The target was an acyl-homoserine-lactone synthase from Alphaproteobacteria, an enzyme of the family that makes the signal molecules bacteria use for quorum sensing. The sequence modelled may be one domain of it. The binder was a nanobody, docked on a surface of helices and loops that mixed greasy patches with charged side chains. Residues are numbered sequentially along each chain shown, not by an antibody scheme.

Target sequence: MISKENAHLHWDALASMHQLRRKVFRERLGWDVSVVNGLELDQFDLPDAHYLVHYAPDGKVNACTRLLPTTGPYLLADVFSGLVEGTPPRAPDVWESTRFCADQESAPANIAAVLMAGMLEFGLFSGFRAYVSVSDIRMEPIMRRAGWNPKRLGGTIETGTDTAAAEWLEVSLAFLARVRDRAGVPGPVIANLDELPSERVAA

Starting binder sequence: QVQLVESGGGLVQAGGSLRLSCAASGFTRRIRSMAWYRQAPGKEREWVAAIALRDGETKYADSVKGRFTISRDNAKNTVYLQMNSLKPEDTAVYYCYVFYRSDYWGQGTQVTVSA

The predicted pose of the binder on its target:
């Protein structure tokens, strides 16, 4: 887990993650994204962004997601608000997951479930009640098979060859248990929560 | 020192009831959720029930729905598991669990349900 508080310890991982995002979103998926010096970044790579990263055996990042507070600028509210019936959430205990991706060549078969377990661990640590995500609807059966329970916040939109929806992903110990069981992961997947501040949300 | 202490296990006949307790102490910050797991001999540990301590929302494994009830006493940082209509297949060591910065487990309490 990488944030502005510990980024000075993880510069190589951040660079590797932004290279992974280029490989997945620009090169493999053909998305119209900005690339500078081989790194994929957008307007939501803000100071308060958090990055959950998975390491290959060679120390390179082979899977990631970006986590954003909904109390500032975030993708669903600022770009895809039409996917929500009503007002997009803005709360200190609701965060957004974006840029959820893995290297198909080097990531393990269970990597999506491992990342989801990490999101649940971070959410429980931070006191979140949910994540929101703008996802292709093909991710919904993947999340359900992994043991999570996505709920749509509204309708869909066509985005080239993809169909996007806004998803609500409840954070609970029940979902952490299910996702770990189906991933075959008996223990914590985040190694460094002690590097982060623990008071994000008042109880 | 983070500590979870279970109590209330024992031997009971099928159809009987037990109430488990788990007291949490030594956490420097507010615990937001607590859960029960169980492990039968020769089986993997399985999740049983969870409660969000802020609003009291509960979730249950399908195998225990309608028979088990998780509840809380936030003033004591304690959760309870009321186990009714017990079956021999409920025989296990029951563990209290919190995710805080990592996994925290109690020592476990034995529940034995005789036919």
């Amino acid at each position: 887990m990488i944030s502005k508080e510990n980024a000075h310890l993880h510069w190589d991982a951040l660079a590797s993650m932004h290279q992974l995002r280029r490989k997945v979103f620009r090169e493999r998926l053909g998305w119209d994204v900005s690339v500078v010096n081989g790194l994929e970044l957008d307007q939501f790579d803000l100071p308060d962004a958090h990055y959950l990263v998975h390491y290959a055996p060679d120390g390179k990042v082979n899977a990631c997601t970006r986590l954003l507070p909904t109390t500032g600028p975030y993708l669903l509210a600022d770009v895809f608000s039409g996917l929500v019936e009503g007002t997009p959430p803005r709360a200190p205990d609701v965060w957004e997951s974006t840029r959820f991706c893995a290297d198909q060549e080097s990531a393990p078969a269970n990597i999506a479930a491992v990342l989801m377990a990490g999101m649940l661990e971070f959410g429980l640590f931070s006191g979140f009640r949910a994540y929101v995500s703008v996802s292709d609807i093909r991710m919904e059966p993947i999340m359900r098979r992994a043991g999570w329970n996505p709920k749509r916040l509204g309708g869909t939109i066509e985005t080239g060859t993809d169909t996007a929806a806004a998803e609500w992903l409840e954070v609970s110990l029940a979902f952490l248990a299910r996702v770990r069981d189906r991933a075959g992961v008996p223990g914590p997947v985040i190694a460094n929560l002690d590097e982060l501040p623990s008071e994000r949300v008042a109880a | 020192q983070v500590q979870l202490v279970e109590s209330g296990g024992g031997l009971v006949q099928a159809g009987g009831s037990l109430r488990l307790s788990c007291a949490a102490s030594g956490f420097t910050r507010r615990i937001r959720s607590m859960a029960w797991y169980r492990q039968a001999p020769g089986k993997e540990r399985e999740w049983v029930a969870a409660i969000a301590l802020r609003d009291g929302e509960t979730k249950y494994a399908d195998s225990v729905k309608g028979r088990f009830t998780i509840s809380r006493d936030n003033a004591k940082n304690t959760v309870y598991l009321q186990m009714n209509s017990l079956k021999p297949e409920d025989t296990a060591v029951y563990y209290c669990y919190v995710f805080y910065r990592s996994d925290y487990w109690g020592q476990g309490t034995q529940v034995t349900v005789s036919a």

The greasy part of the target's site was formed by L124, F125, L173, A174, L176, A177 and L193. Around it lay the acids E121, E170 and E199, the base R180, and loops containing G127, P188, S198 and V201. In the starting pose, binder F99 sat among the target's leucines. Binder R29, K59 and D103 formed salt bridges with target E199, E170 and R180 respectively. All structures and all changes in binding described here came from a computational model; none was measured in an experiment.

The first trial, run on the starting design, was R29L/K59V/F99Y/R101M. R29 hydrogen-bonded to target S198 and paired with E199, K59 paired with E170 and lay against A174 and F175, F99 packed against E121, L124, L176 and L193, and R101 covered F125 and hydrogen-bonded to the backbone of L193. The predicted affinity of this variant was greatly decreased relative to the reference, which stayed as it was. The model gave no reliable placement, so new contacts could not be read. Two charges that had faced target acids were gone, a plausible contribution, but the four mutations could not be separated.

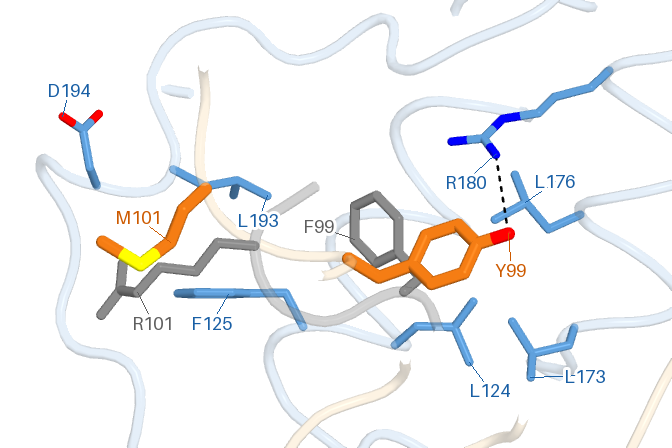
Binder mutations F99Y and R101M, with the old side chains in gray, the new ones in orange and target residues including L124, F125, L176 and L193 in blue. Each close-up shows one of several predicted models, with close polar atoms joined by dashes; the text goes by what most predictions agree on, which may be fewer bonds.

The next trial was E57D/F99L. Binder E57 sat close to target E170, a like charge, while F99 filled the same leucine-lined patch as before. With these two mutations the binder was predicted to bind the target far less strongly, and the reference was kept. Again there was no dependable pose. Leucine is greasy but smaller than phenylalanine and not aromatic, which may have mattered, though E57D had changed too.

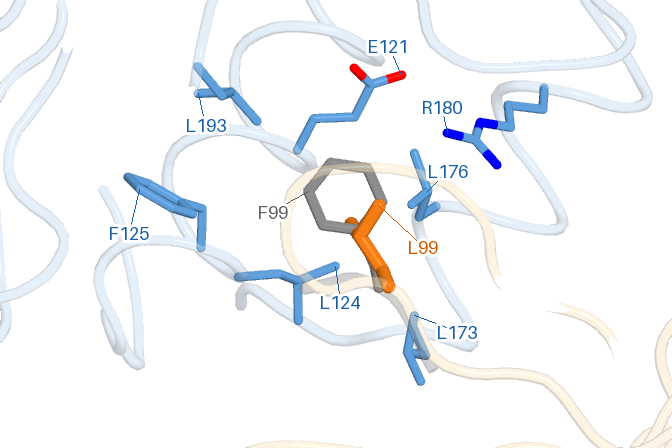
Binder mutation F99L beside target residues E121, L124, L176 and L193.

The third trial was R101L/D103N. R101 lay against target F125 and hydrogen-bonded to the backbone of L193; D103 formed a salt bridge with R180 and touched P188. When the pair was modelled, the complex with the target was strongly destabilized, and neither mutation was carried forward. The variant's binding mode was too uncertain to interpret. Both replacements removed a charge, and the loss of the D103 partner for R180 was one likely cost.

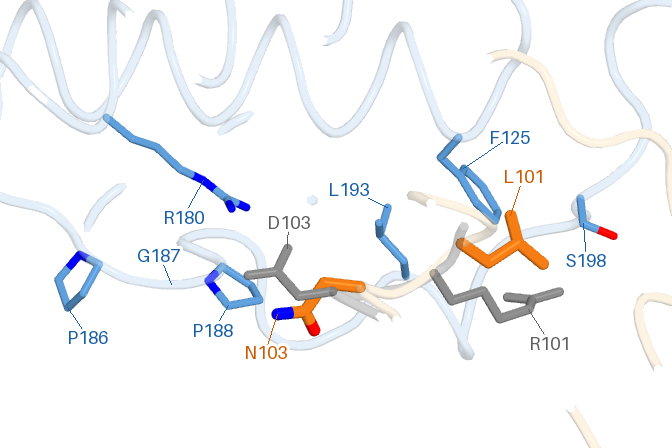
Binder mutations R101L and D103N, laid onto the earlier design's pose, near target residues F125, R180, P188 and L193.

F99L was then tried alone, with F99 still packed against target E121, L124, L176 and L193. The model gave reason to expect that this one mutation made binding much weaker, so the reference did not change. No trustworthy contacts emerged for L99. Because nothing else was altered, the loss could be assigned to position 99, and it was enough to account for the E57D/F99L result. The likely reason was the loss of aromatic bulk.

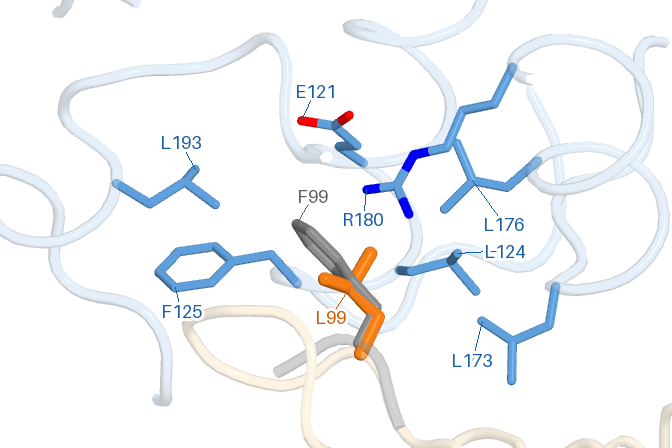
Binder mutation F99L on its own, with target residues E121, L124, L176 and L193.

The fifth trial was S33E/T58A/Y100R/S102R. S33 packed against target L173, T58 had no steady contact, and Y100 and S102 only grazed F125 and P188. The predicted affinity was increased relative to the reference, and all four mutations were carried forward. E33 now touched S172 and L173 and hydrogen-bonded to the backbone of L173, while R100 formed a salt bridge with E199. A58 and R102 made no steady contact. Elsewhere, R101 gained contact with S198, while R29 lost its packing on S198, R30 on A203 and F99 on L176. The new polar and charged contacts may have outweighed those losses, but the credit could not be divided.

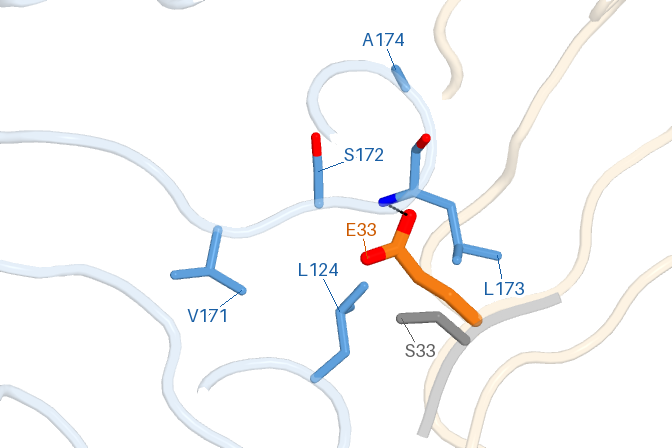
Binder mutation S33E near target residues V171, S172, L173 and A174.

From this new reference came E33N/K59Y/F99K/D103I. E33 held the contacts just described, K59 paired with target E170 and touched A174, F99 packed against E121, L124 and L193, and D103 paired with R180 and touched P188. The edited binder was predicted to bind far less strongly, and the mutations were dropped. The model could not place it with confidence. Putting a charged lysine where F99 had met leucines was probably unfavourable, but it was only one of four changes.

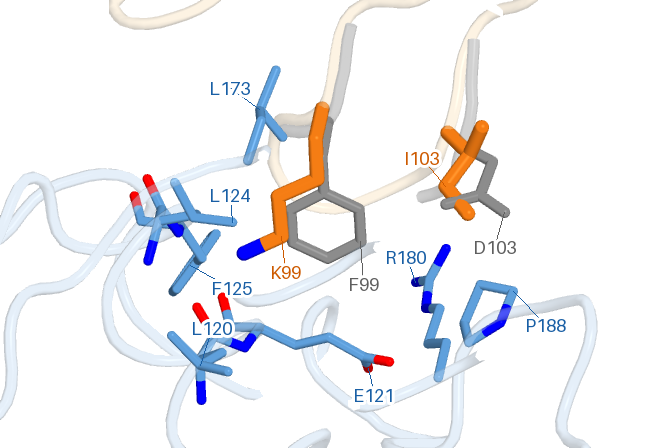
Binder mutations F99K and D103I, laid onto the earlier design's pose, near target residues E121, L124, R180 and P188.

R32K followed as a single mutation. In this reference R32 packed against target G127, paired with E199 and hydrogen-bonded to the backbone of V201. When R32K was modelled, the complex was destabilized, plainly but not drastically, and R32 was retained. K32 kept the G127 contact and the salt bridge, but the hydrogen bond to V201 was gone, as was the packing of R101 on S198. Lysine carries the same charge but has fewer hydrogen-bonding groups, which could explain the loss.

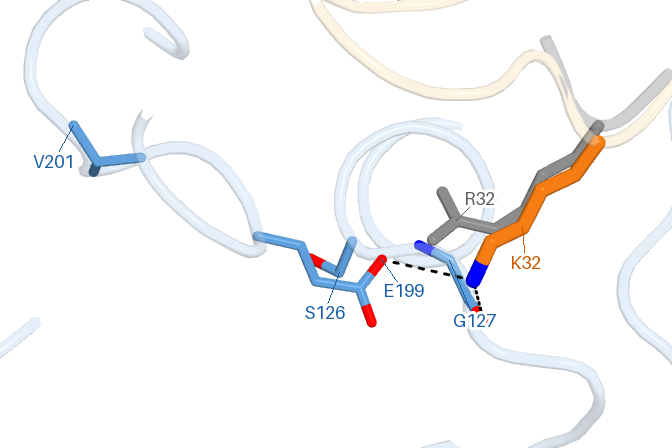
Binder mutation R32K near target residues G127, E199 and V201.

R32Q/Y97S changed the same arginine together with Y97, which packed against target L173 and hydrogen-bonded to R180. The model gave reason to expect much weaker binding, and the reference stood. The new contacts remained unresolved. Glutamine lacks the charge that paired with E199, and serine lacks tyrosine's aromatic ring; either loss, or both, could have contributed.

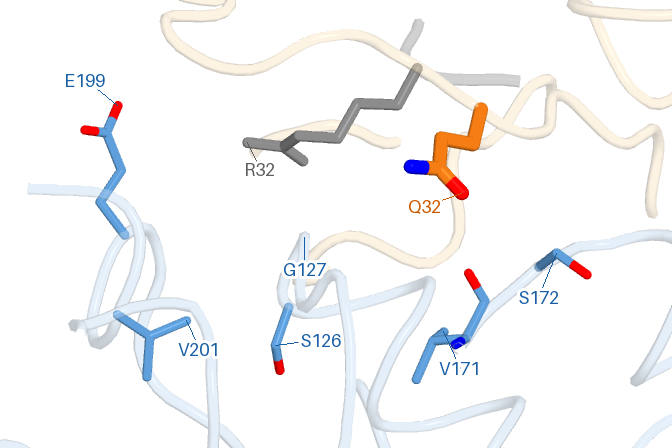
Binder mutation R32Q near target residues G127, E199 and V201.

E57D was next tried alone, again at the position where a binder acid lay close to target E170. Its predicted affinity was matched to that of the reference, and the mutation was not carried forward. D57 remained a like charge near E170. Since aspartate keeps the same charge, a similar result was chemically reasonable.

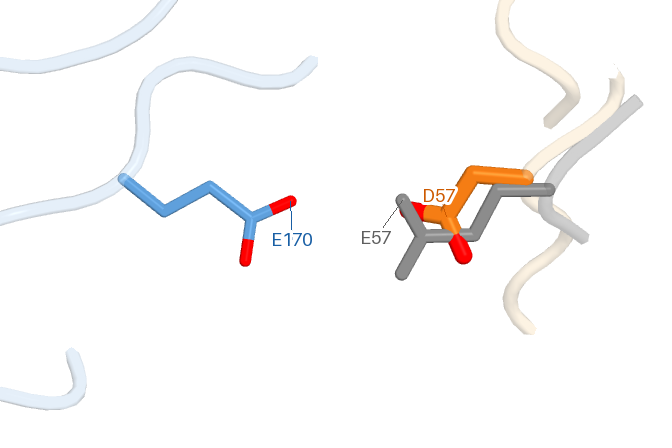
Binder mutation E57D near target residue E170.

K59G/F99I removed the lysine that paired with target E170 and touched A174, and replaced the phenylalanine packed against E121, L124 and L193. So edited, the binder was predicted to bind far less strongly, and the reference was unchanged. No pose was secure enough to describe. Glycine offers no charge for E170, and isoleucine is greasy but not aromatic, so both changes were plausible contributors.

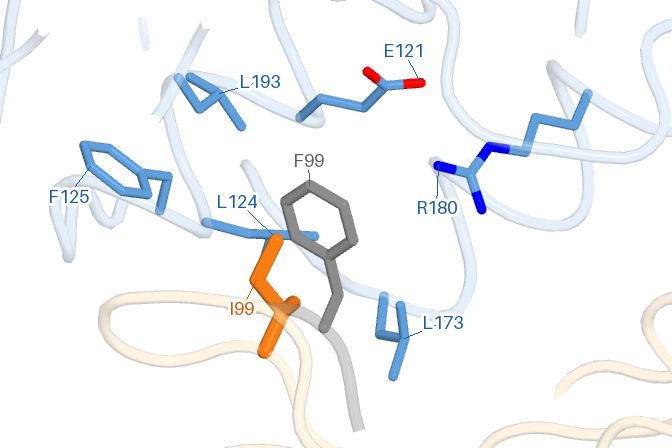
Binder mutation F99I near target residues E121, L124, L173 and L193.

In F99H/R100A, F99 still occupied the greasy patch, and R100 formed its salt bridge with target E199. When the two mutations were modelled, the complex was strongly destabilized, and both were left out. The predicted placement was unreliable. Histidine is aromatic but more polar than phenylalanine, and alanine cannot pair with E199; the trial did not show which mattered more.

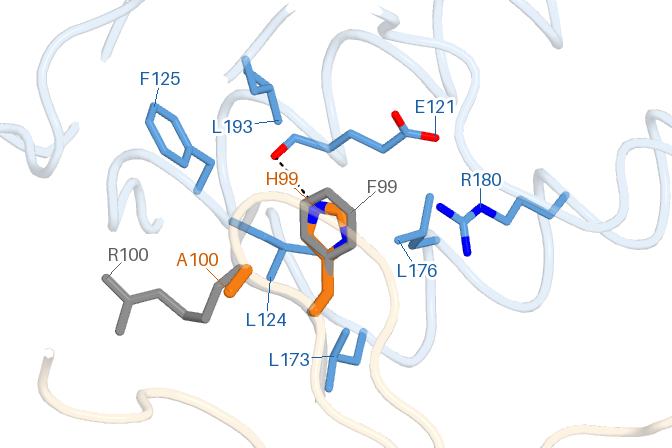
Binder mutations F99H and R100A, with target residues E121, L124, L176 and L193.

K59Y/R100D altered two basic residues, K59 facing target E170 and R100 facing E199. There was reason, from the model, to expect much weaker binding, and the reference kept both bases. The interface could not be read reliably. Tyrosine brought no positive charge to E170, and aspartate put a negative charge where one had paired with E199, so unfavourable electrostatics were a likely cause.

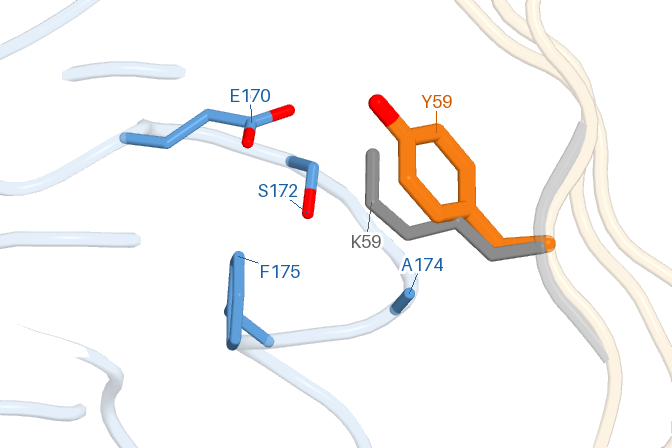
Binder mutation K59Y, laid onto the earlier design's pose, near target residues E170, A174 and F175.

R32E was a single mutation at the arginine that touched target G127, paired with E199 and hydrogen-bonded to the backbone of V201. The variant's predicted affinity was greatly decreased relative to the reference, so R32 stayed. E32 kept only the G127 contact, and R101 lost its packing on S198. Repulsion between E32 and the target's own E199 was the likely reason.

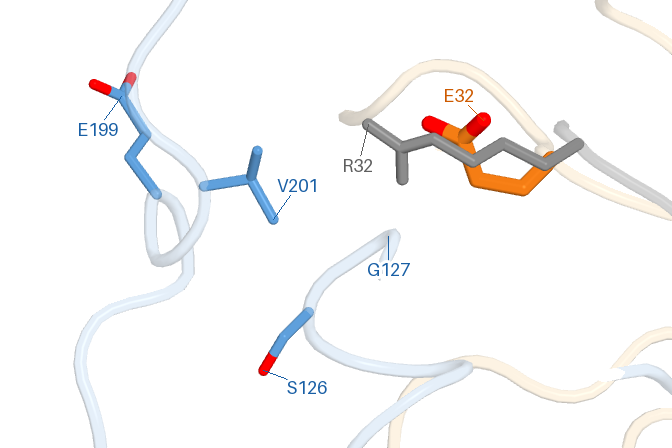
Binder mutation R32E near target residues G127, E199 and V201.

R102S restored the residue found in the starting design. R102 had no steady target contact. With this mutation the binder was predicted to bind more strongly, and S102 was carried into the new reference. S102 lightly touched P188, while R101 lost its contact with S198. These small changes did not really explain the gain.

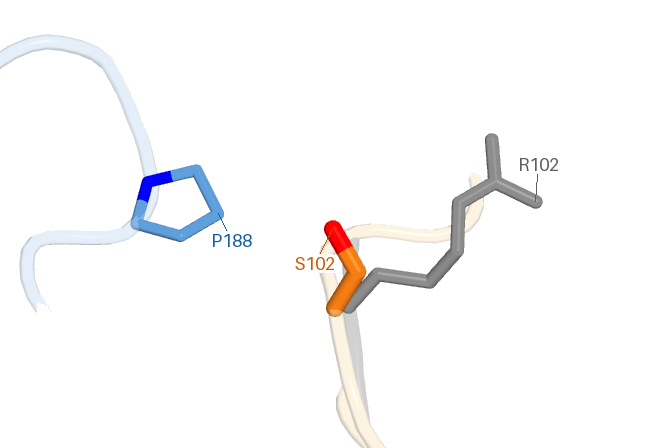
Binder mutation R102S near target residue P188.

R32T/D103H followed. In this reference R32 was seen packing only against target G127, while D103 still paired with R180 and touched P188. When the pair was modelled, the complex was strongly destabilized, and the reference was kept. The new arrangement was not defined well enough to interpret. Histidine does not supply the negative charge that had faced R180, which probably hurt, though R32T may have contributed.

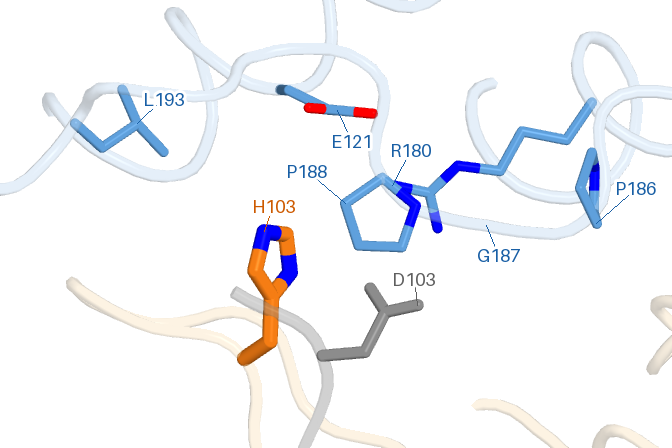
Binder mutation D103H near target residues R180, P186, P188 and L193.

E33Q/A52N changed E33, which touched target S172 and L173 and hydrogen-bonded to the backbone of L173, and A52, which had no steady contact. The model gave reason to expect stronger binding, and both mutations were carried forward. Q33 added packing on L124 and a hydrogen bond to the backbone of V171 while keeping its earlier contacts. N52 still touched nothing steadily, but A50 gained packing on L173 and A174, and K59 on F175. Glutamine stayed polar without the negative charge, which may have suited this spot, although A52N was not tested separately.

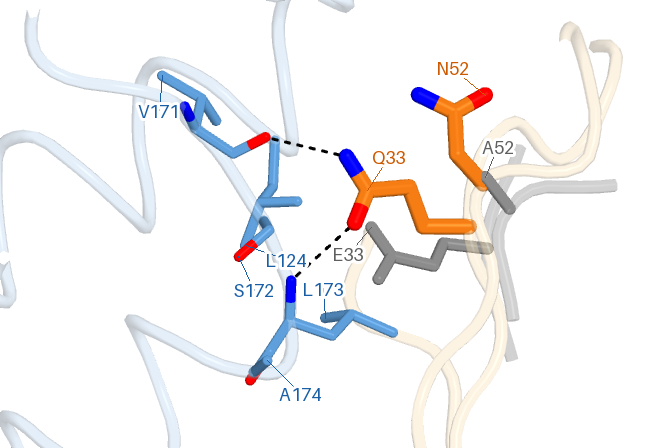
Binder mutations E33Q and A52N near target residues L124, V171, S172 and L173.

R29I/F99D came next. R29 hydrogen-bonded to target S198 and packed against and paired with E199; F99 packed against E121, L124 and L193. The predicted affinity was greatly decreased relative to the reference, and neither mutation was kept. I29 held only packing on E199, and D99 touched L124 and L173. R101 also lost its contacts with F125 and L193, including the hydrogen bond to the L193 backbone. An acid among leucines was probably poorly suited, while isoleucine could not replace the salt bridge.

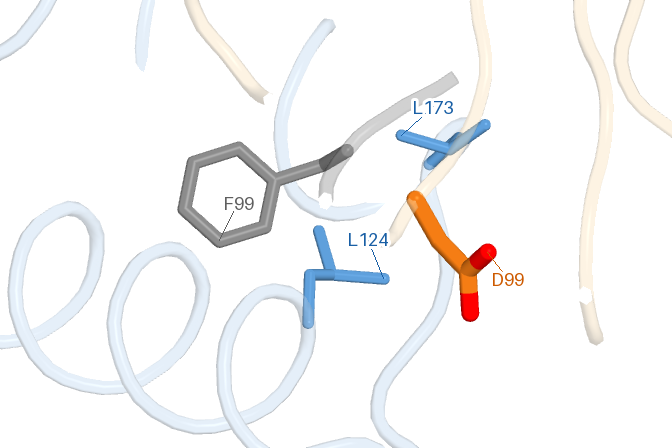
Binder mutation F99D, with the old binder laid onto the new pose, near target residues L124 and L173.

R32Y returned to the position that packed against target G127. With tyrosine there, the binder was predicted to bind just as strongly, and R32 was retained. Y32 kept the G127 contact and hydrogen-bonded to E199. R29 gained packing on S198, R54 a hydrogen bond to the backbone of G127, and F99 a contact with P188, but F99 lost L124. Tyrosine's ability to pack and hydrogen-bond may have made up for the missing charge.

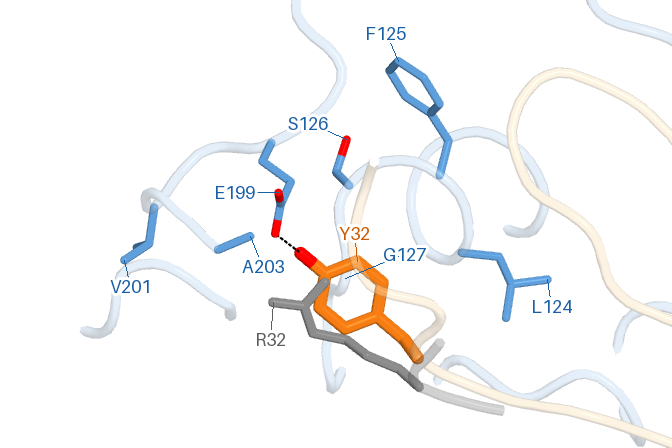
Binder mutation R32Y near target residues G127, E199, V201 and A203.

The best design overall was therefore the reference reached with E33Q/A52N. Compared with the starting binder it carried S33Q, A52N, T58A and Y100R, with S102 back in place, and it was predicted to bind far more strongly.

Final binder sequence: QVQLVESGGGLVQAGGSLRLSCAASGFTRRIRQMAWYRQAPGKEREWVAAINLRDGEAKYADSVKGRFTISRDNAKNTVYLQMNSLKPEDTAVYYCYVFRRSDYWGQGTQVTVSA

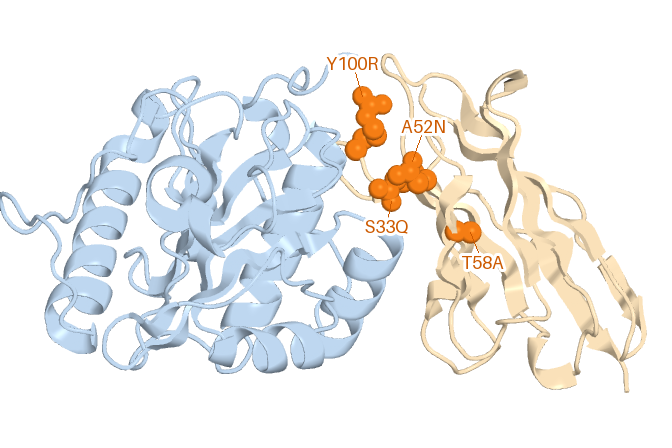
The whole final complex, with the target in pale blue, the binder in pale orange and the side chains that differ from the start as orange spheres.

The predictions favored a binder that filled the target's leucine patch and matched the charges around it. Position 99 was the clearest case: phenylalanine was best, leucine alone was strongly unfavourable, and tyrosine, lysine, isoleucine, histidine and aspartate all appeared in losing combinations. At 59, a lysine facing target E170 was favored over valine, tyrosine or glycine, and at 103 an acid facing R180 over asparagine, isoleucine or histidine, though these replacements were never tested alone. Arginines at 29 and 101 and tyrosine at 97 made useful-looking contacts, but the evidence for them also came only from combinations. Position 32 suited arginine or, in the later reference, tyrosine; lysine was weaker in the earlier one, and glutamate, facing E199, was to be avoided. Position 33 seemed to suit a polar side chain able to reach the backbone of V171 and L173, with glutamine the best seen. At 57, aspartate and glutamate were interchangeable, and at 102 serine was preferred to arginine. R100 arrived with a gain, but its salt bridge was absent from the final contacts, and N52 and A58 made none, so their individual value stayed open.